Interviewer: One phenylalanine on a strand of our target, a DUF424 family protein from Infirmifilum, meets four nanobody side chains at once.

The target is: MRRIAVKVHTSGQYTLLAMCDEDLLGKEVNHGRVRVKFTEGFFGDNLLDPDSPELDAMLARADSITAFGRTCVERLARTFPSVSEAMIEVGGIPHVQIFKVPFE

The starting nanobody is: QVQLQESGGGLVQPGGSLRLSCAASGSISGSLFIGWYRQAPGKQREQVATIALLDRLVYADSVKGRFTISRDNAKNTVYLQMNSLKPEDTAVYYCNAYWMDSDDDFFISWGQGTQVTVSS

Here is the predicted structure of the unmutated complex.
Amino acid sequence: MRRIAVKVHTSGQYTLLAMCDEDLLGKEVNHGRVRVKFTEGFFGDNLLDPDSPELDAMLARADSITAFGRTCVERLARTFPSVSEAMIEVGGIPHVQIFKVPFE
Amino acid sequence: QVQLQESGGGLVQPGGSLRLSCAASGSISGSLFIGWYRQAPGKQREQVATIALLDRLVYADSVKGRFTISRDNAKNTVYLQMNSLKPEDTAVYYCNAYWMDSDDDFFISWGQGTQVTVSS
């Protein structure tokens, strides 16, 4: 089972969880004029098993999620029903962006 | 580091229209995401409209059909056209962007916000 890199980004009370498959770290992909670099600065150097309770906690707390890679997208599909409709490919890499709706 | 500045907020009657602008101090053509969030007093900040990767447009359900996001890369500006405004749209509107600079550092930038008030 491949691991995933994770990092929480916070601005005030708003949080973004950045995630990518471990094997993407240090790489970049291009899709037309779009370039994505999989840096530790954005995706972190914290490597987790996709089934870890730490990831469960991060997913519960995040207001939005930016994810790249098959392992990340498959993990998110188990928690968020919209992933199959929202998934796209960027340079051949599965990607999903999730914005949670606030309660109340 | 790129800075974002909102403008175009104000007081408007229900059913009216406003156009918000978000001016960036540098190029927005390389941004990963850029768009609009809003926060009413005592409420959580919520996503309103975003231009995501590959120019995908993502709208909150509450604004679909009424709001339109667009950008002009030559002017480094993102717009939010708000039509059929309702009192529930009253909030401070923030521009937000995520990008990587030339040194491969990621930045999350927020503007300071512009007030939109919809009241009779």
């Amino acid at each position: 089972m491949r691991r995933i890199a994770v990092k929480v980004h916070t601005s005030g009370q708003y949080t973004l969880l950045a995630m990518c498959d471990e094997d993407l770290l240090g790489k970049e992909v291009n899709h037309g004029r779009v370039r994505v670099k999989f840096t530790e600065g954005f995706f972190g150097d914290n490597l987790l098993d996709p089934d870890s309770p730490e990831l469960d906690a991060m997913l519960a707390r995040a207001d939005s999620i930016t994810a790249f890679g098959r392992t990340c997208v498959e993990r998110l599909a188990r928690t968020f029903p919209s992933v199959s409709e929202a998934m796209i490919e960027v340079g051949g890499i599965p990607h999903v962006q999730i914005f949670k709706v606030p309660f109340e | 580091q790129v800075q974002l500045q909102e403008s175009g907020g104000g007081l408007v009657q229900p059913g009216g229209s406003l156009r918000l602008s978000c001016a960036a101090s540098g190029s927005i053509s390389g941004s990963l995401f850029i768009g609009w969030y809003r926060q009413a007093p005592g409420k959580q900040r919520e996503q309103v409209a975003t231009i995501a990767l590959l120019d995908r447009l993502v709208y909150a359900d509450s604004v679909k059909g009424r709001f339109t996001i667009s950008r002009d890369n030559a002017k480094n500006t993102v717009y939010l056209q708000m039509n059929s405004l309702k009192p529930e749209d009253t909030a401070v509107y923030y521009c937000n962007a995520y990008w990587m600079d030339s040194d491969d550092d990621f930045f999350i930038s927020w503007g300071q916000g512009t007030q939109v008030t919809v009241s009779s």

How do we read what follows?

Designer: Every structure and outcome here is computed, with none measured. Nanobody numbering is sequential along the chain. That phenylalanine is the target's F99, touched by the binder's Y37, Q47, T50 and V58.

Interviewer: In the binder's CDR2, L54 sits against the target's H31, V34, I88 and V90. What does L54I do?

Designer: It ranks lower than the start. Isoleucine keeps three partners but misses V90, perhaps because branching nearer the backbone changes its reach.

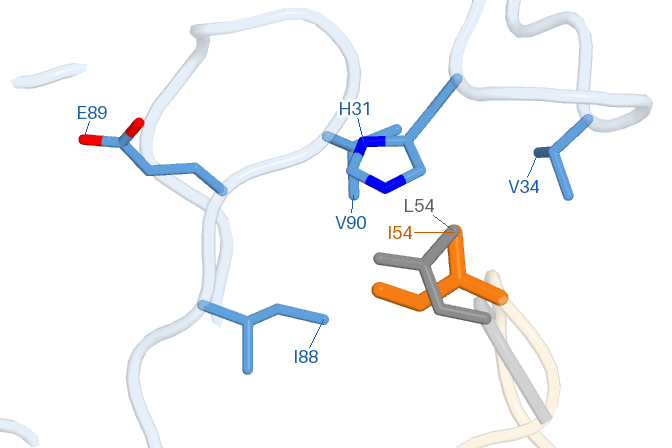
L54I beside target H31, V34, I88 and V90, with the old side chain gray, the new one orange and the target blue. These views use one predicted model apiece and draw its polar contacts as dashes; the text goes by what most predictions agree on, which may be fewer bonds.

Interviewer: The binder's S31 and L32, in CDR1, have no steady contacts. What about S31L with L32E?

Designer: The pair is predicted to be advantageous and becomes the running best. L31 reaches target F42 and F68, while E32 makes no lasting contact. This design cannot tell us which mutation helps.

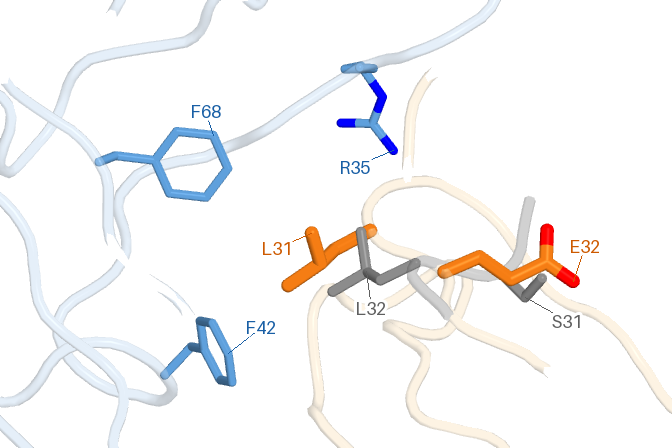
S31L and L32E near target R35, F42 and F68, with the old binder laid onto the new pose.

Interviewer: CDR2's L53 rests on target F68 and H95. How does L53H fare?

Designer: It ranks far lower, and the binder cannot be placed reliably. A polar ring may suit this largely hydrophobic spot poorly.

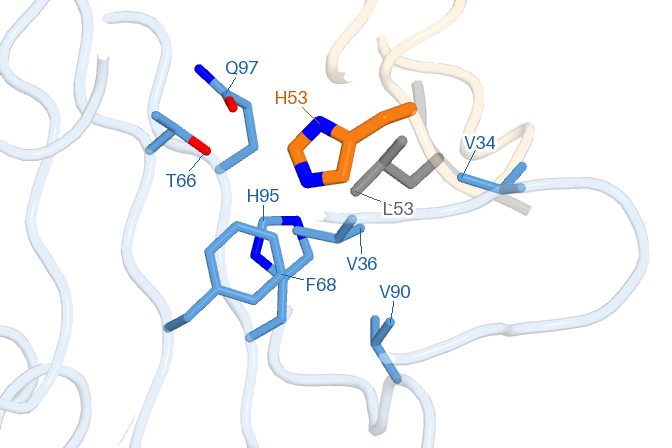
L53H with target F68, H95 and their neighbors.

Interviewer: And L53K, at the same leucine?

Designer: Predicted binding is much weaker, again without a trustworthy pose. Burying a charge beside F68 would probably be costly.

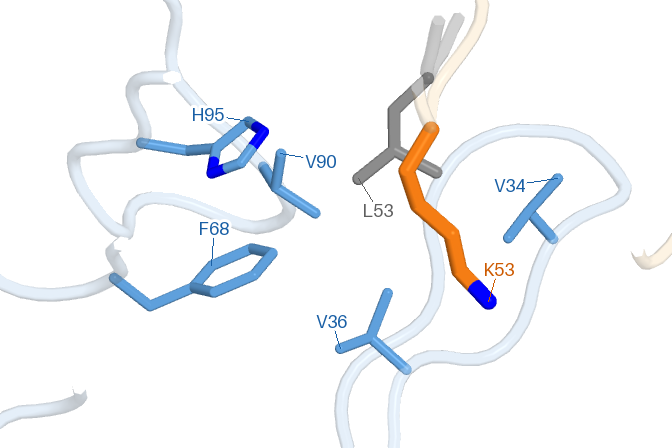
L53K with target V34, V36, F68, V90 and H95.

Interviewer: CDR2's T50 touches target F99. What happens with T50Y?

Designer: The modelled interface deteriorates sharply. Tyrosine still meets F99, but binder F33 loses target T66. The larger ring may push the surfaces out of register.

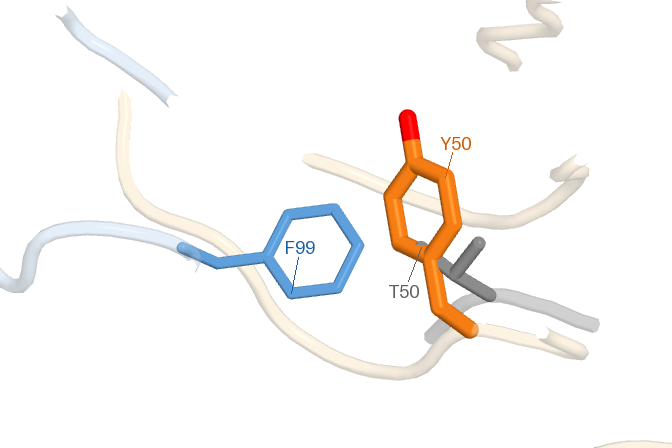
T50Y beside target F99.

Interviewer: Back to L54 and its four partners: L54F?

Designer: It is predicted to be very damaging. The ring keeps target H31, V34 and V90 but drops I88, and binder R56 loses its contact and backbone hydrogen bond with target A86. A flat ring seems to fit less well than leucine.

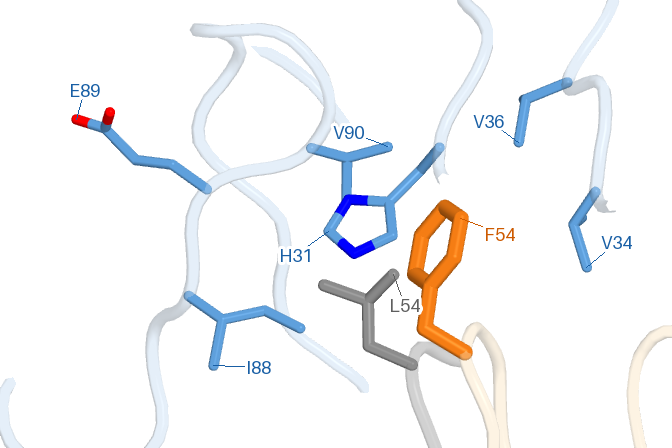
L54F among target H31, V34, I88 and V90.

Interviewer: What if L53P replaces the leucine lying on target F68 and H95?

Designer: That design ranks far lower, with no dependable binding geometry. Proline is shorter and restricts the backbone, so it may disturb both the packing and the loop.

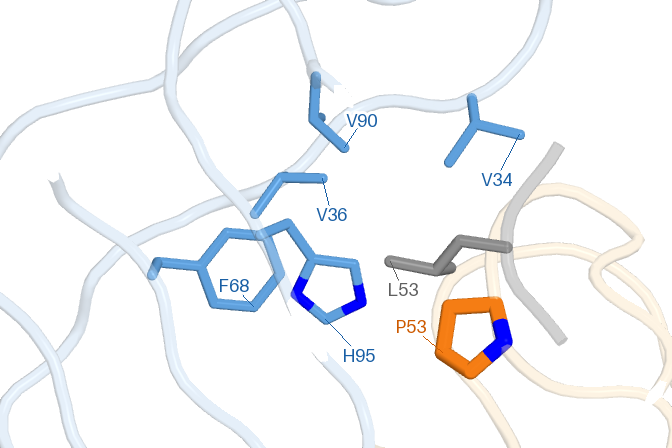
L53P with target V34, V36, F68, V90 and H95.

Interviewer: In the running best, CDR3's F106 contacts target H9, L16 and F42. What about F106E?

Designer: It is predicted to strengthen binding and is carried forward. The glutamate holds no steady contact, but binder M100 gains target V36 and F68, and binder D101 forms a salt bridge with target K37, although R56 loses A86. CDR3 may settle better with position 106 facing water.

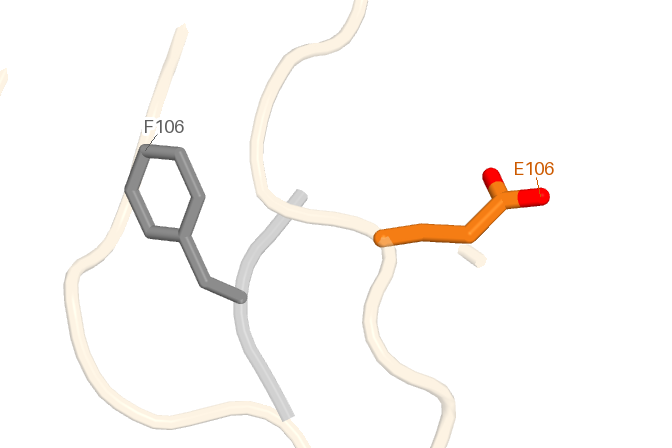
F106E, with the old binder laid onto the new pose and no target residue close enough to draw.

Interviewer: CDR3's M100 now lies against target V36, F42 and F68. How does M100E do?

Designer: Predicted binding is weaker. Glutamate keeps V36 and F42 and adds K37, including a hydrogen bond to its backbone, but loses F68. Binder F33 also leaves T66. The new bond probably cannot repay placing a charge on an oily patch.

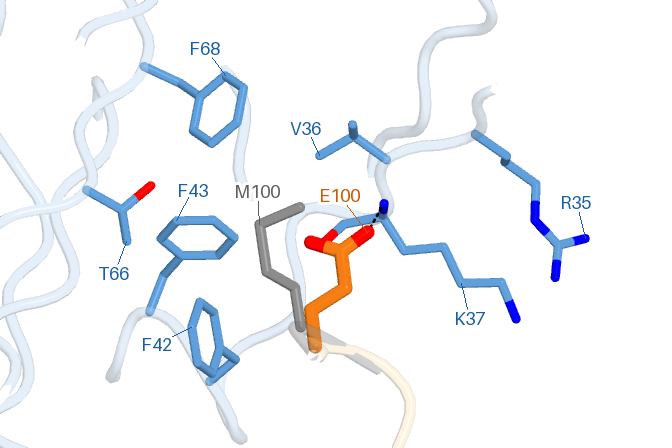
M100E near target V36, K37, F42 and F68.

Interviewer: Binder L53 touches target F68 and H95, and CDR3's F107 covers H9, G41 and F42. What of L53M with F107A?

Designer: Together they rank lower. M53 trades F68 for V90, and A107 retains only F42. Binder Y98 loses a hydrogen bond to target T66, and the D101 salt bridge goes. Either mutation could be responsible.

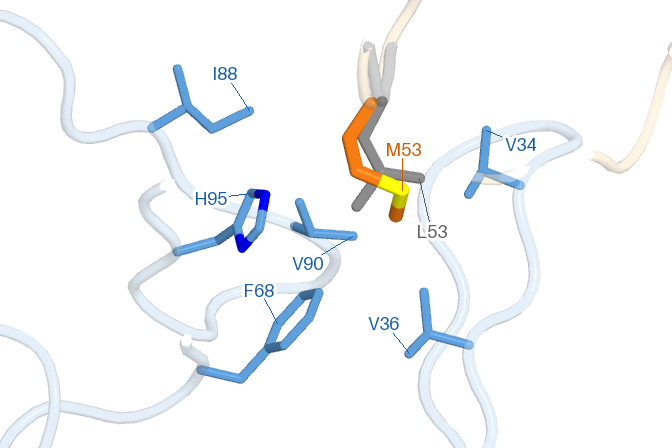
L53M beside target F68, V90 and H95.

Interviewer: CDR1's F33 leans on target T66 and Q97. And F33L?

Designer: It is predicted to be tolerated, ranking about level, so the running best keeps F33. Leucine touches Q97 and F99, while binder Y98 packs against T66 and M100 gains F43. Neighbors seem to compensate for the missing ring.

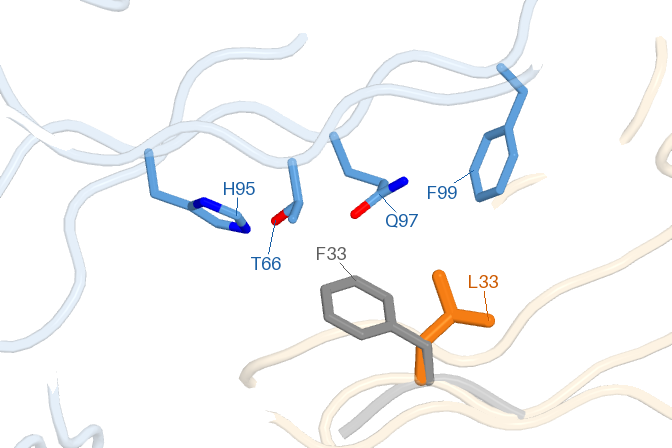
F33L with target T66, H95, Q97 and F99.

Interviewer: What about F107S alone, where the ring covers target H9, G41 and F42?

Designer: The modelled interface deteriorates. Serine only grazes H9 and F42. Glycine has no side chain, so G41 likely leaves room that a large ring fills better.

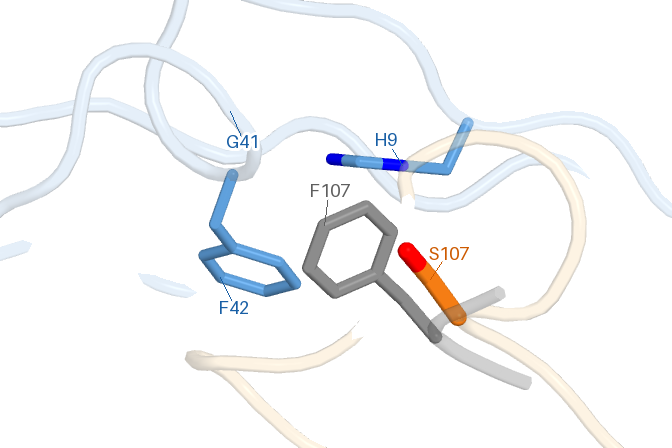
F107S beside target H9, G41 and F42.

Interviewer: And M100W, replacing the methionine on target V36, F42 and F68?

Designer: It is predicted to weaken binding. Tryptophan touches the same three residues, so the contacts do not explain the result. Methionine's flexibility may allow a better fit.

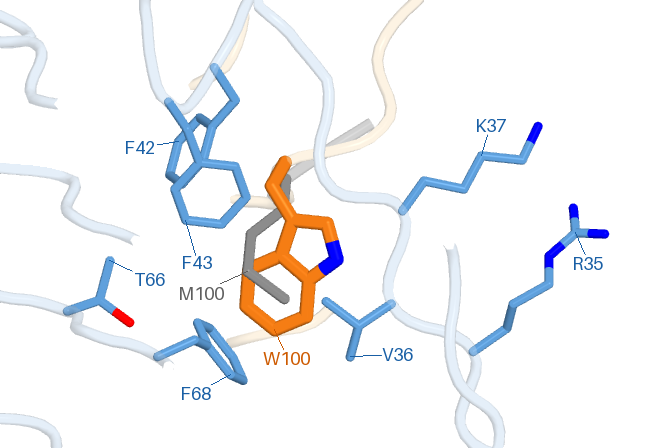
M100W near target V36, F42 and F68.

Interviewer: Binder L31 has no steady contact in the running best. What does the reversion L31S do?

Designer: It ranks higher and becomes the running best, still carrying E32 and E106. Serine hydrogen bonds to the backbone of target R35, plausibly a better use of the position than an idle leucine.

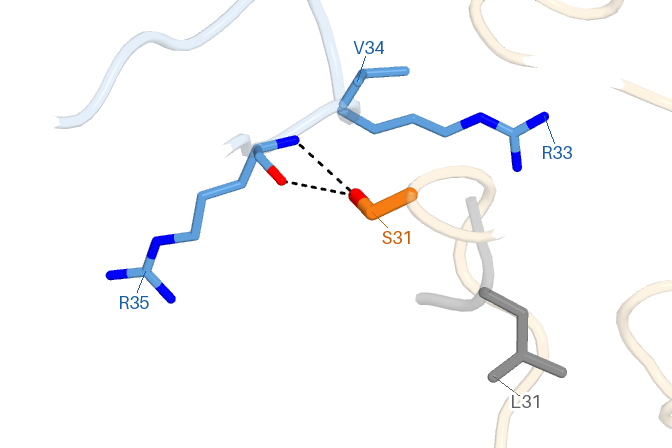
L31S near target R33, V34 and R35, with the old binder laid onto the new pose.

Interviewer: How about L53V, shortening the side chain on target F68 and H95?

Designer: Predicted binding is weaker. Valine touches only V90, and binder S31 loses its hydrogen bond. Being hydrophobic is apparently insufficient without leucine's reach and shape.

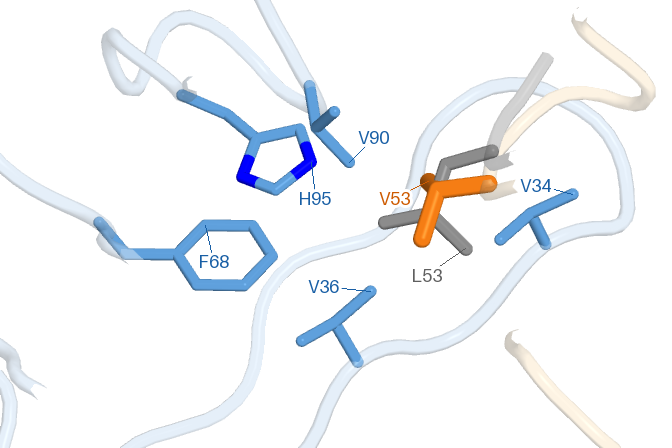
L53V with target V34, V36, F68, V90 and H95.

Interviewer: Binder E32 makes no lasting contact. What happens with E32L?

Designer: It is predicted to be damaging, which isolates a benefit of E32. Leucine reaches target F42 and T66, binder F33 shifts from T66 to F99, and M100 gains F43. However, S31 loses its hydrogen bond and Y98 loses F42. The leucine may displace better-placed neighbors.

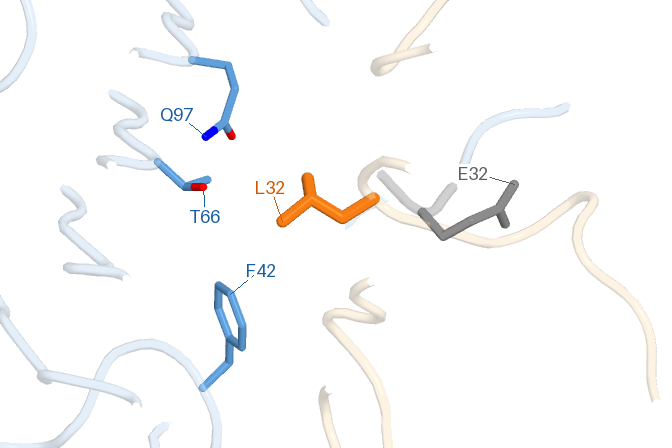
E32L near target F42, T66 and Q97.

Interviewer: And L54W, at the leucine among target H31, V34, I88 and V90?

Designer: It ranks lower. Tryptophan touches only R33 and V34. Binder L53 leaves F68 and H95 for V90, and S31's hydrogen bond disappears, although R56 and M100 gain bonds to target A86 and T39. The bulky ring probably shifts CDR2 off its seat.

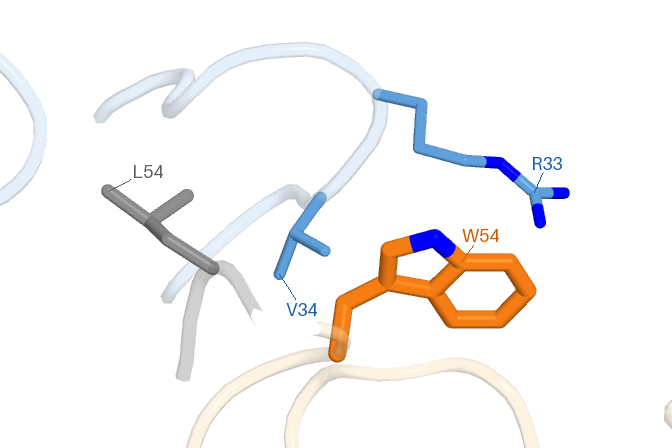
L54W beside target R33 and V34, with the old binder laid onto the new pose.

Interviewer: Which design is best overall?

Designer: The one carrying L32E and F106E, with serine restored at 31. It ranks far higher than the start, and its interface is confidently predicted.

Its sequence is: QVQLQESGGGLVQPGGSLRLSCAASGSISGSEFIGWYRQAPGKQREQVATIALLDRLVYADSVKGRFTISRDNAKNTVYLQMNSLKPEDTAVYYCNAYWMDSDDDEFISWGQGTQVTVSS

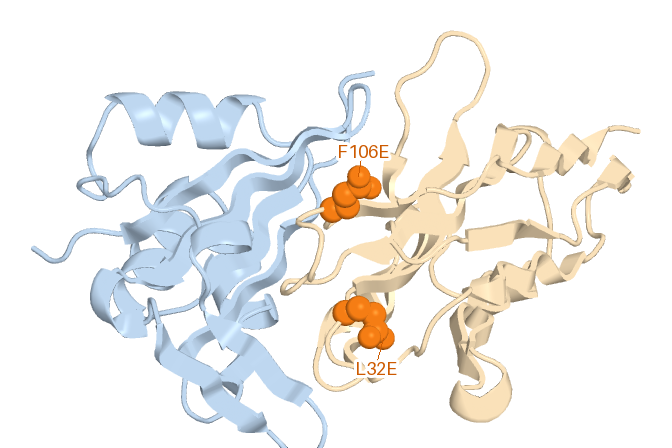
The final complex, with the target pale blue, the binder pale orange and side chains differing from the start as orange spheres.

Interviewer: So what does this target want?

Designer: The predictions favor closely fitted hydrophobic side chains: binder L53 on target F68 and H95, L54 among H31, V34, I88 and V90, M100 on V36, F42 and F68, and F107 over H9, G41 and F42. Binder position 33 accepts phenylalanine or leucine, and T50 suits target F99 better than tyrosine does.

Polar contacts accompany that packing: binder S31 to the backbone of target R35, D101 to K37, and Y98 to T66 and Q97. The framework contributes Y37 to target Y14 and W110 to S11, though only S31 among these was varied.

At binder positions 32 and 106, the predictions prefer glutamates without steady contacts to hydrophobic residues that touch the target. They disfavor charge or proline at 53, aromatic rings at 54, charge or extra bulk at 100, and a small residue at 107.